# Mutating a minibinder against a DUF2288 domain-containing protein

The target was a DUF2288 domain-containing protein from Gammaproteobacteria.

Target sequence: MNEATERDPQIIRQKLNHDTAKIAWSALHEHQQQQSVITVSVDLDLIDVACEFTLDNHEQVKAWLEHAKIEKVSDDQAQAWLAVERELWAVVVAPWILVQEPKPGMN

Starting binder sequence: SSSSAVDELLRDYIERRRRVRSGGASTLYFSLYVQARLAIEANRAAYAGMTDEEVEALYRERALEFLRRQQ

In silico complex, binder last:
């Protein structure tokens, strides 16, 4: 894969979609101590967010942080997810692990 | 949260991304280990005949392979 192809947003989205998986929070919890886990609001498309992280779109990331659309997973949230054995959609954009709660009633 | 808290998180995001591009193997290895684990979980049926120890070794092997390709 050459550099021009690696920066194509549609190719990046296809790779990120392939790399995304549903996983138990308990499998990720051991990594939270490095503060690398970012939760993504259900209002956003997880793959779109991961794509902008991959492209290092700092302006868009700032906007999402300012509107609380993304944020680091808090200790309270982590414990709540453990208590209910939550499964999350997850994708890695090194060094970040982006997670999102599944939408209720998705078919 | 305040604008200074947002600025701090943004700076952390930018710096940690920059560190991955220039940083040491241990930071990249951790991220690639998690990536390998997610890939295996997405295709769990392919690993149904493996023990937990065998799956863990596969995660480690794939993470090391990804690390070598970054060099």
């Amino acid at each position: 894969m050459n550099e021009a192809t690696e920066r194509d947003p549609q190719i990046i989205r296809q790779k990120l979609n392939h790399d995304t998986a549903k996983i138990a929070w308990s499998a990720l919890h051991e990594h939270q101590q490095q503060q690398s886990v970012i939760t993504v609001s259900v209002d956003l498309d997880l793959i779109d967010v991961a794509c902008e992280f991959t492209l290092d779109n700092h302006e868009q990331v700032k906007a999402w942080l300012e509107h609380a659309k993304i944020e680091k997973v808090s200790d309270d949230q982590a414990q709540a997810w453990l208590a209910v054995e939550r499964e999350l959609w997850a994708v890695v954009v090194a060094p970040w692990i982006l997670v999102q709660e599944p939408k209720p009633g998705m078919n | 949260s305040s604008s200074s808290a947002v600025d701090e998180l943004l700076r952390d995001y930018i710096e940690r991304r920059r560190r991955v591009r220039s940083g040491g193997a241990s930071t990249l290895y951790f991220s690639l280990y998690v990536q390998a684990r997610l890939a295996i979980e997405a295709n769990r049926a392919a690993y149904a005949g493996m023990t937990d120890e065998e799956v863990e070794a596969l995660y480690r092997e794939r993470a090391l392979e990804f690390l070598r390709r970054q060099q």

Every structure and effect reported here came from computational prediction, and none was measured.

## The binder's first two helices

The first variant combined Y13E in helix 1 with F30I, Y33F and Q35E in helix 2. These residues had no known partners, because the starting design, the first incumbent, could not be placed reliably on the target. With the mutations in place, predicted binding was weaker. The variant also lacked a reliable pose, so no contact explained the loss.

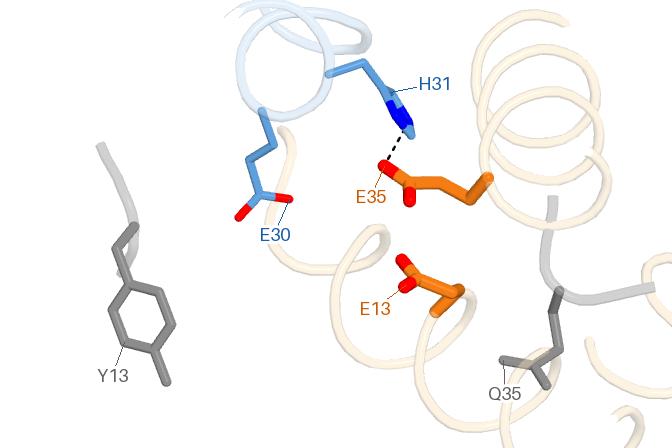
Y13E and Q35E near target E30 and H31, with the old binder laid onto the new pose; close-ups show old side chains in gray, new ones in orange and target residues in blue. Each close-up shows one of several predicted models, with close polar atoms joined by dashes; the text follows the consensus of the predictions, so the two can differ.

F30N, S31G, Q35Y and E41P all altered helix 2. The modelled interface was plausibly less stable, and its geometry remained uncertain. Glycine and proline both tend to destabilize helices, which may have contributed.

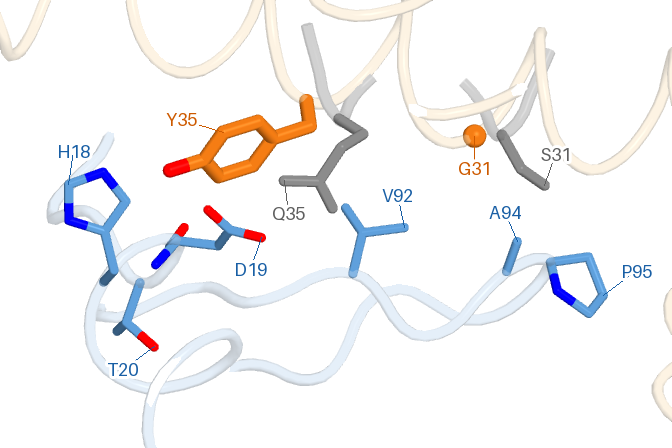
Q35Y and S31G with target H18, D19, T20, V92, A94 and P95.

The next variant carried V6L and Y13V in helix 1, and Q35R and L38E in helix 2. By prediction, the set probably impaired binding. No dependable pose emerged to show whether losing the aromatic ring or adding charges mattered more.

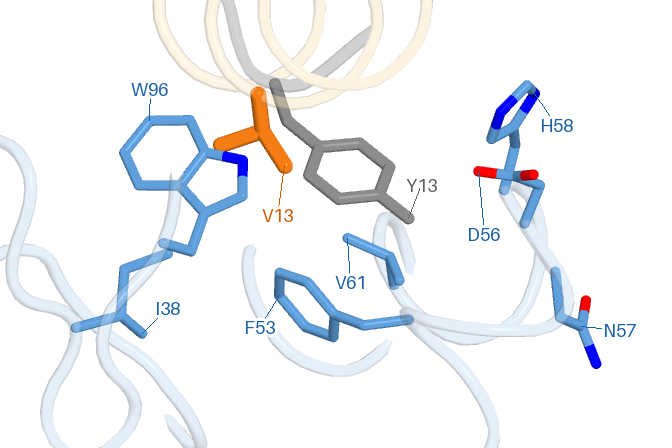
Y13V with target F53, H58, V61 and W96.

Y13N, I14T, V20H and L38N replaced largely hydrophobic side chains with more polar ones. The computed complex was less stable. The binder may have lost surface suited to burial, although its position was still unresolved.

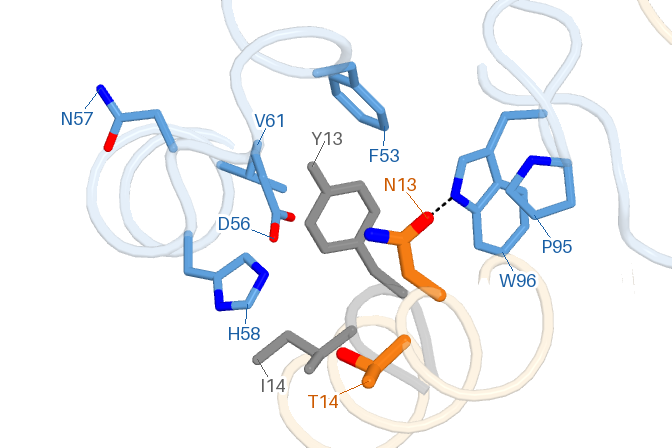
Y13N and I14T with target F53, D56, H58 and W96.

## Central positions of helices 1 and 2

I14L and R17M exchanged one aliphatic residue for another and removed a positive charge from helix 1. Binding was expected to stay about level with the incumbent. Since neither design had a settled pose, this said little about what either position needed.

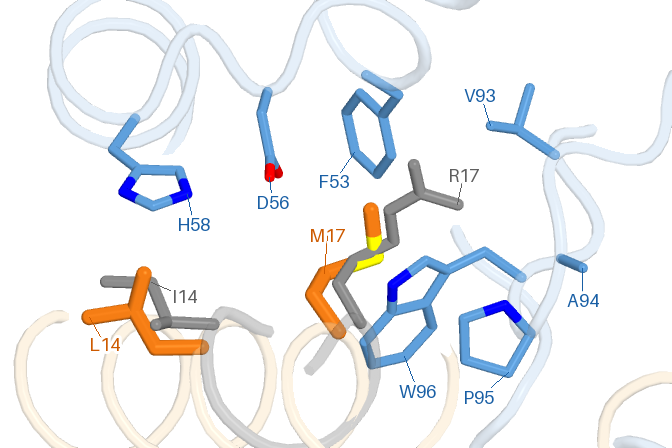
R17M and I14L with target F53, D56, H58 and W96.

F30Y added a hydroxyl to helix 2, and S31A removed one next to it. Predicted binding was about the same as for the incumbent, which was retained. These conservative changes left the placement as uncertain as before.

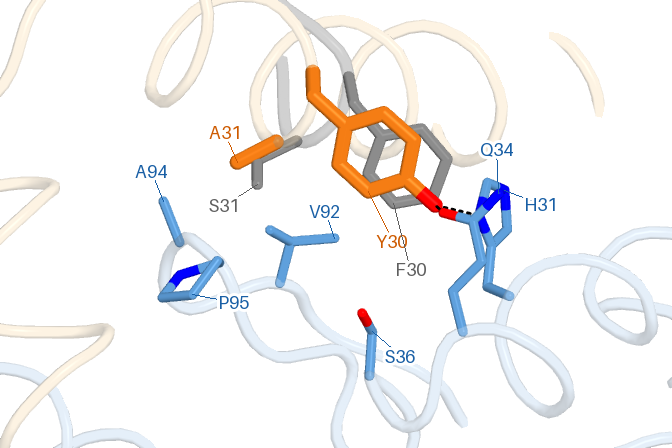
F30Y and S31A with target H31, Q34, A94 and P95.

R17Y put an aromatic ring in place of the helix 1 arginine, while V34L enlarged a helix 2 side chain. The predicted interface was plausibly less stable. No trustworthy contacts were available to account for this.

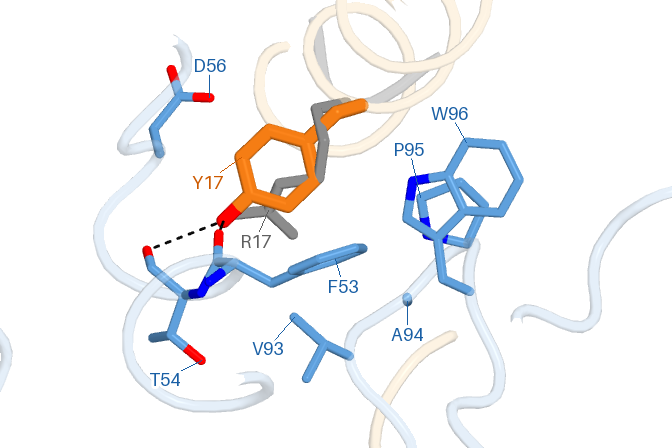
R17Y with target F53, T54, D56 and W96.

I14N and R17L made position 14 polar and position 17 hydrophobic. In the model, the pair probably impaired binding, again without a defined pose. Removing the arginine's charge seemed an incomplete explanation, as the variant containing R17M had held level.

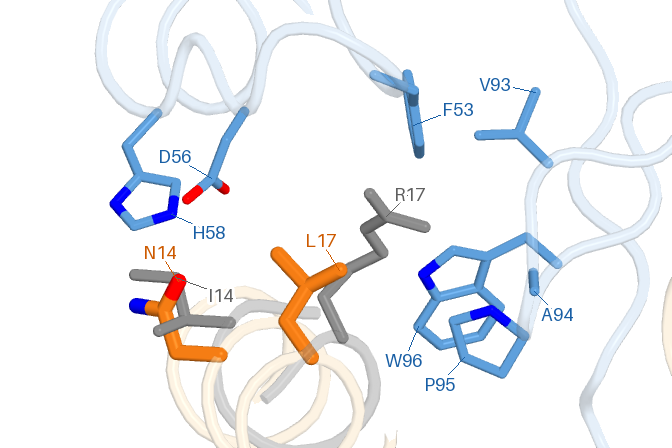
R17L and I14N with target F53, D56, H58 and W96.

R17L was next paired with L10K, in effect moving a positive charge toward the start of helix 1. The modelled complex was less stable. The binder remained unplaced, and the effects of the two mutations could not be separated.

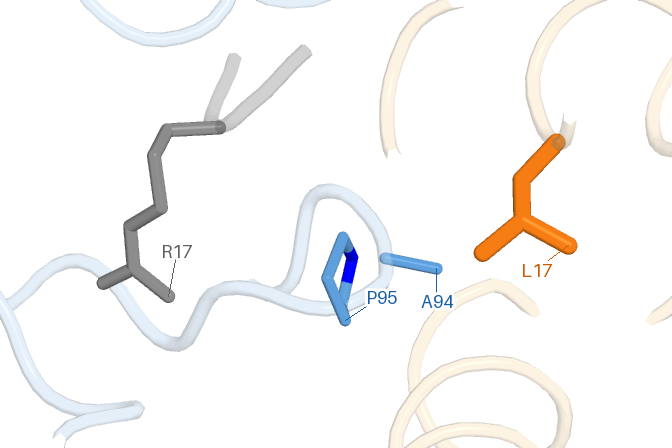
R17L near target A94 and P95, with the old binder laid onto the new pose.

R17T and L38R took an arginine from helix 1 and added one to helix 2. Binding was expected to decrease relative to the incumbent. Threonine's modest helix propensity or the loss of leucine could have been responsible, but no firm pose supported either reading.

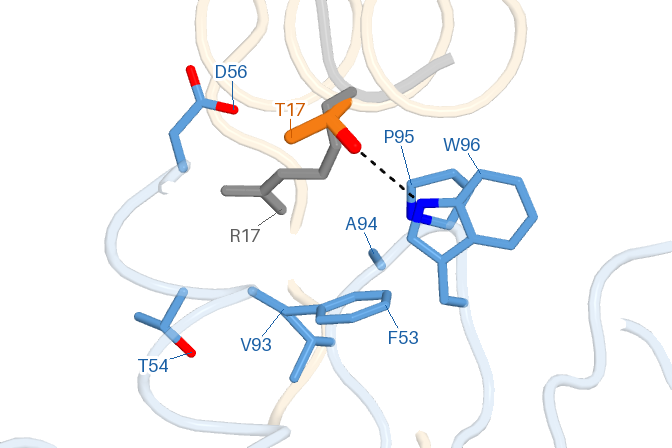
R17T with target F53, T54, D56 and W96.

With L10Q and V20L, helix 1 gained an amide at one site and bulk at another. Predicted binding was weaker, and the contacts remained unknown. As with L10K, a polar residue at position 10 accompanied a decline, though neither was tested alone.

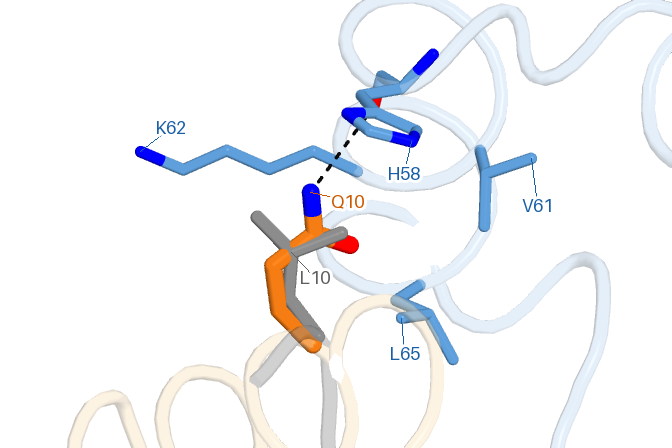
L10Q with target H58, V61, K62 and L65.

R37F and L38K reversed the order of a charged and a hydrophobic residue in helix 2. The computed interface was plausibly less stable, with no reliable pose. Every variant that made position 38 polar had fared worse, hinting at a need for hydrophobicity there.

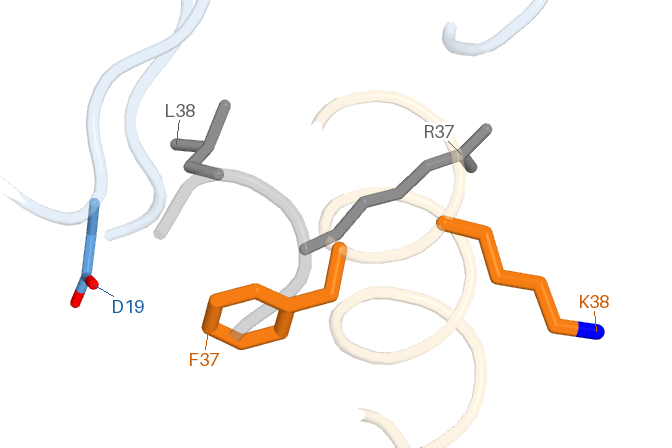
L38K and R37F near target D19, with the old binder laid onto the new pose.

## Charge along the two helices

F30D and A42R introduced opposite charges into helix 2, at positions with no established partners. The prediction was that they probably improved binding by a large margin, and this variant became the incumbent. The binder now had a credible pose. Its D30 hydrogen-bonded to target Q34, while its R42 lay against target H18 and hydrogen-bonded to that residue's backbone. These polar contacts may have fixed the position of the helix, although neither mutation could be credited alone.

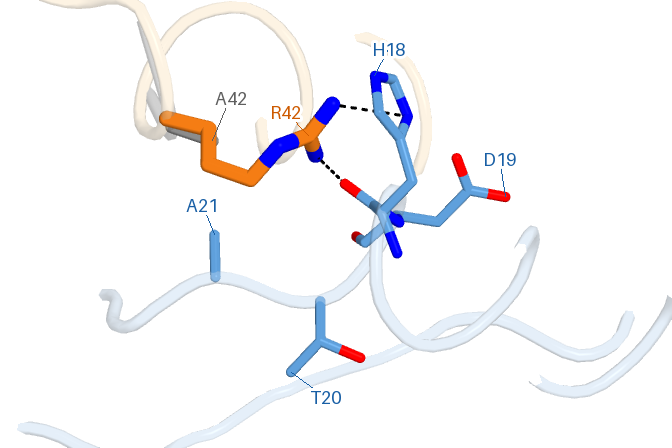
A42R with target H18, D19, T20 and A21.

R17L, T27N, R37E and R42D were then applied to the new incumbent. Binder R17 had formed a salt bridge with target D56, hydrogen-bonded to the backbone of target F53, T54 and A94, and rested on target W96. Binder T27 had grazed target P95, R37 had packed against target I23 and A27, and R42 had held target H18. Following these mutations, the predicted complex was far less stable, and the defined pose was lost. Neither leucine nor aspartate can donate arginine's side-chain hydrogen bonds to backbone carbonyls, which offered a likely explanation.

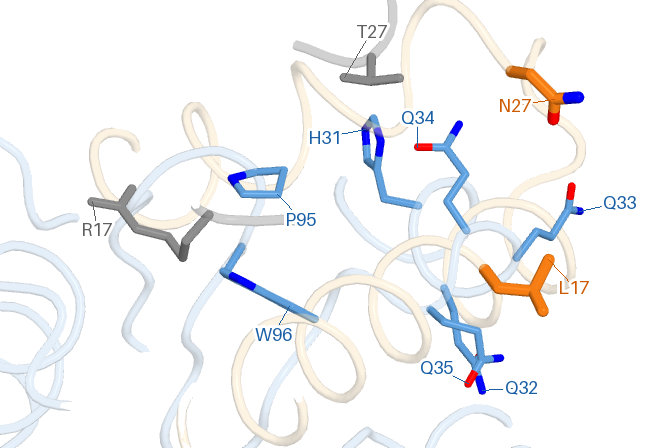
R17L and T27N with target Q34, Q35, P95 and W96, the variant laid onto the earlier design's pose.

## The packing faces

L9V and L38E changed two packing leucines. Binder L9 had touched target L65 and K72, while L38 had sat on the strand residues A21, I23, A90 and V91 of the target. Binding was expected to fall sharply, and the variant could not be placed with confidence. Burying a carboxylate against that nonpolar patch would be costly, consistent with the earlier variants at position 38, though the shorter valine may also have contributed.

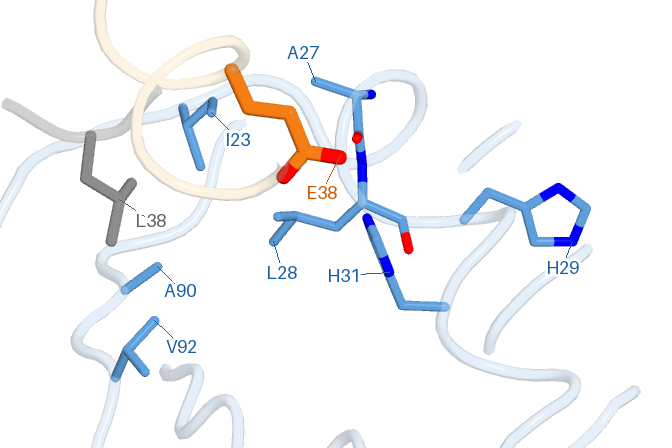
L38E with target I23, A27, A90 and V92, the variant laid onto the earlier design's pose.

The following variant contained V6P, D12F, Y13W and S31P. Binder V6 had contacted target L65 and E66, and D12 had formed a salt bridge with target K72. Binder Y13 had nestled among target F53, H58, V61 and W96, hydrogen-bonding to the F53 backbone, and S31 had met target A94 and P95. Predicted binding was far weaker, and no reliable pose survived. The prolines could have distorted both helices, and tryptophan may have fitted the tyrosine's site poorly.

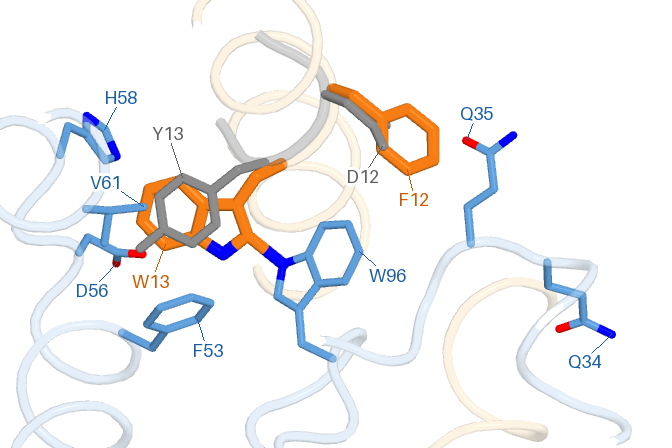
Y13W and D12F with target Q34, Q35, F53, H58, V61 and W96.

L28K and Q35V altered helix 2, where L28 had only brushed target A94 and Q35 had packed against target V92. The modelled interface was plausibly less stable. Binder V35 still reached target V92, but K28 found no lasting partner, and S31 lost contact with target P95. The helix may have sat less snugly against that loop.

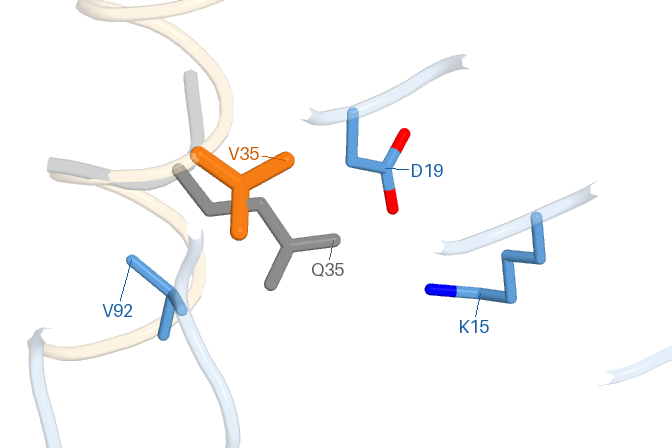
Q35V with target K15, D19 and V92.

T27E and R37M replaced the threonine that skimmed target P95 and the arginine lying on target I23 and A27. By prediction, the pair probably improved binding greatly, and it was carried forward. Binder E27 packed against target P95, while M37 kept the arginine's partners and added target H31. Elsewhere, binder Y33 gained contact with target H31 and R42 with target T20, whereas V34 left target H31 and R16 lost its hydrogen bond to the target Q34 backbone. Methionine plausibly suited this largely nonpolar site by offering reach without charge, although its effect was not isolated.

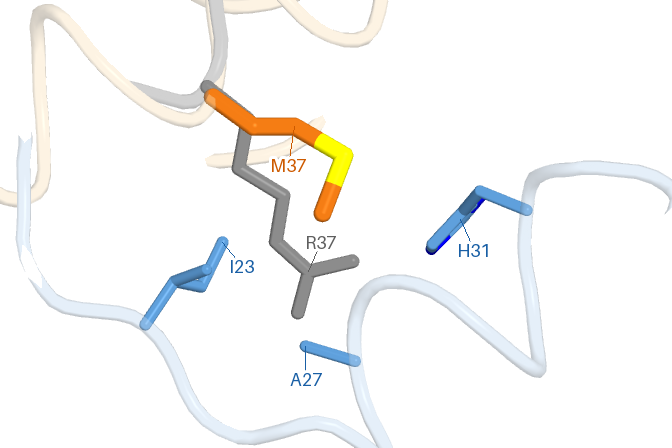
R37M with target I23, A27 and H31.

L9M, L10Y, D12T and S31A were introduced together. Binder L9 had touched target L65 and K72, L10 target K62 and L65, and S31 target A94 and P95; D12 had paired with target K72. The computed complex was more stable, and all four mutations were kept. Binder M9 now reached target I38 and W96 as well as L65, while Y10 and A31 kept their predecessors' partners. Binder T12 gave up the salt bridge and only grazed target W96.

Binder R16 also shed a close approach to the like-charged target K72, and E56 in helix 3 gained a hydrogen bond to target H31. Binder V34 picked up target Q33, R17 shifted its packing from target W96 to D56, and Y13 lost its backbone hydrogen bond. Better hydrophobic packing and less repulsion may have outweighed the losses.

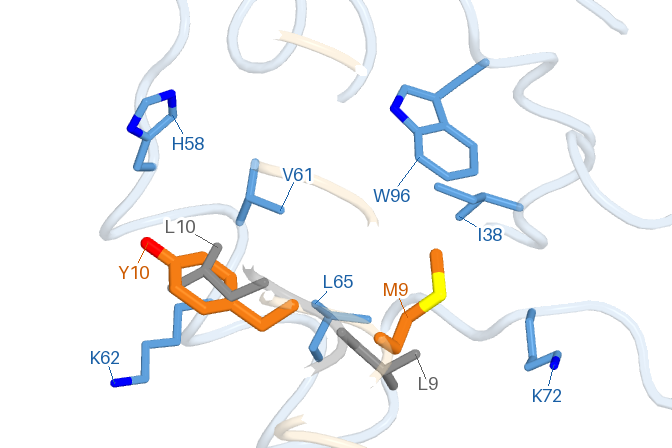
L10Y and L9M with target I38, K62, L65, K72 and W96.

## What the target favors

The best design carried L9M, L10Y, D12T, T27E, F30D, S31A, R37M and A42R. It had a confidently modelled interface and was predicted to bind far better than the start.

Final binder sequence: SSSSAVDEMYRTYIERRRRVRSGGASELYDALYVQAMLAIERNRAAYAGMTDEEVEALYRERALEFLRRQQ

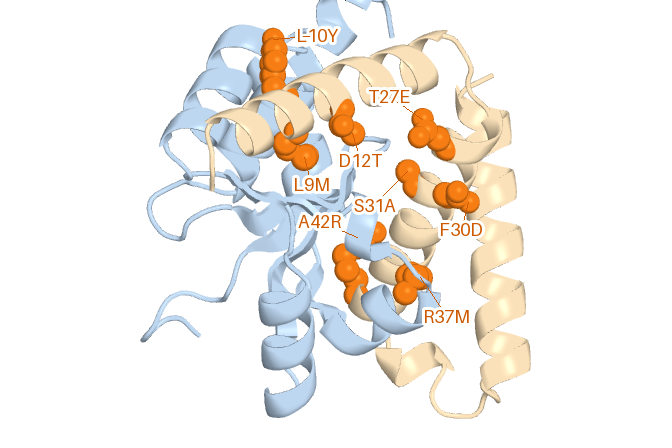
The whole final complex, with the target in pale blue, the binder in pale orange and side chains that differ from the start as orange spheres.

Because mutations were always made in groups, the preferences at individual positions remained inferences. On helix 1, the predictions favored hydrophobic V6, M9 and Y10 around target L65, and Y13 among target F53, H58, V61 and W96. Arginines supplied the polar anchors: binder R16 hydrogen-bonded to target Q35 and S36, R17 engaged the backbone of target F53, T54 and A94, and both R17 and R21 formed salt bridges with target D56.

On helix 2, they favored a small residue at position 31 against target A94 and P95, and nonpolar V34, M37 and L38 over target V92, I23 and their neighbors. Binder R42 secured the far end through the backbone of target H18 and D19, while Y33 and E56 met target H31. Binder E27 and D30 arrived with large predicted gains but were not among the final contacts, so their roles stayed uncertain.

The predictions weighed against prolines in either helix, polar residues at positions 10 and 38, replacing Y13, and giving up the arginines at 17 and 42 together.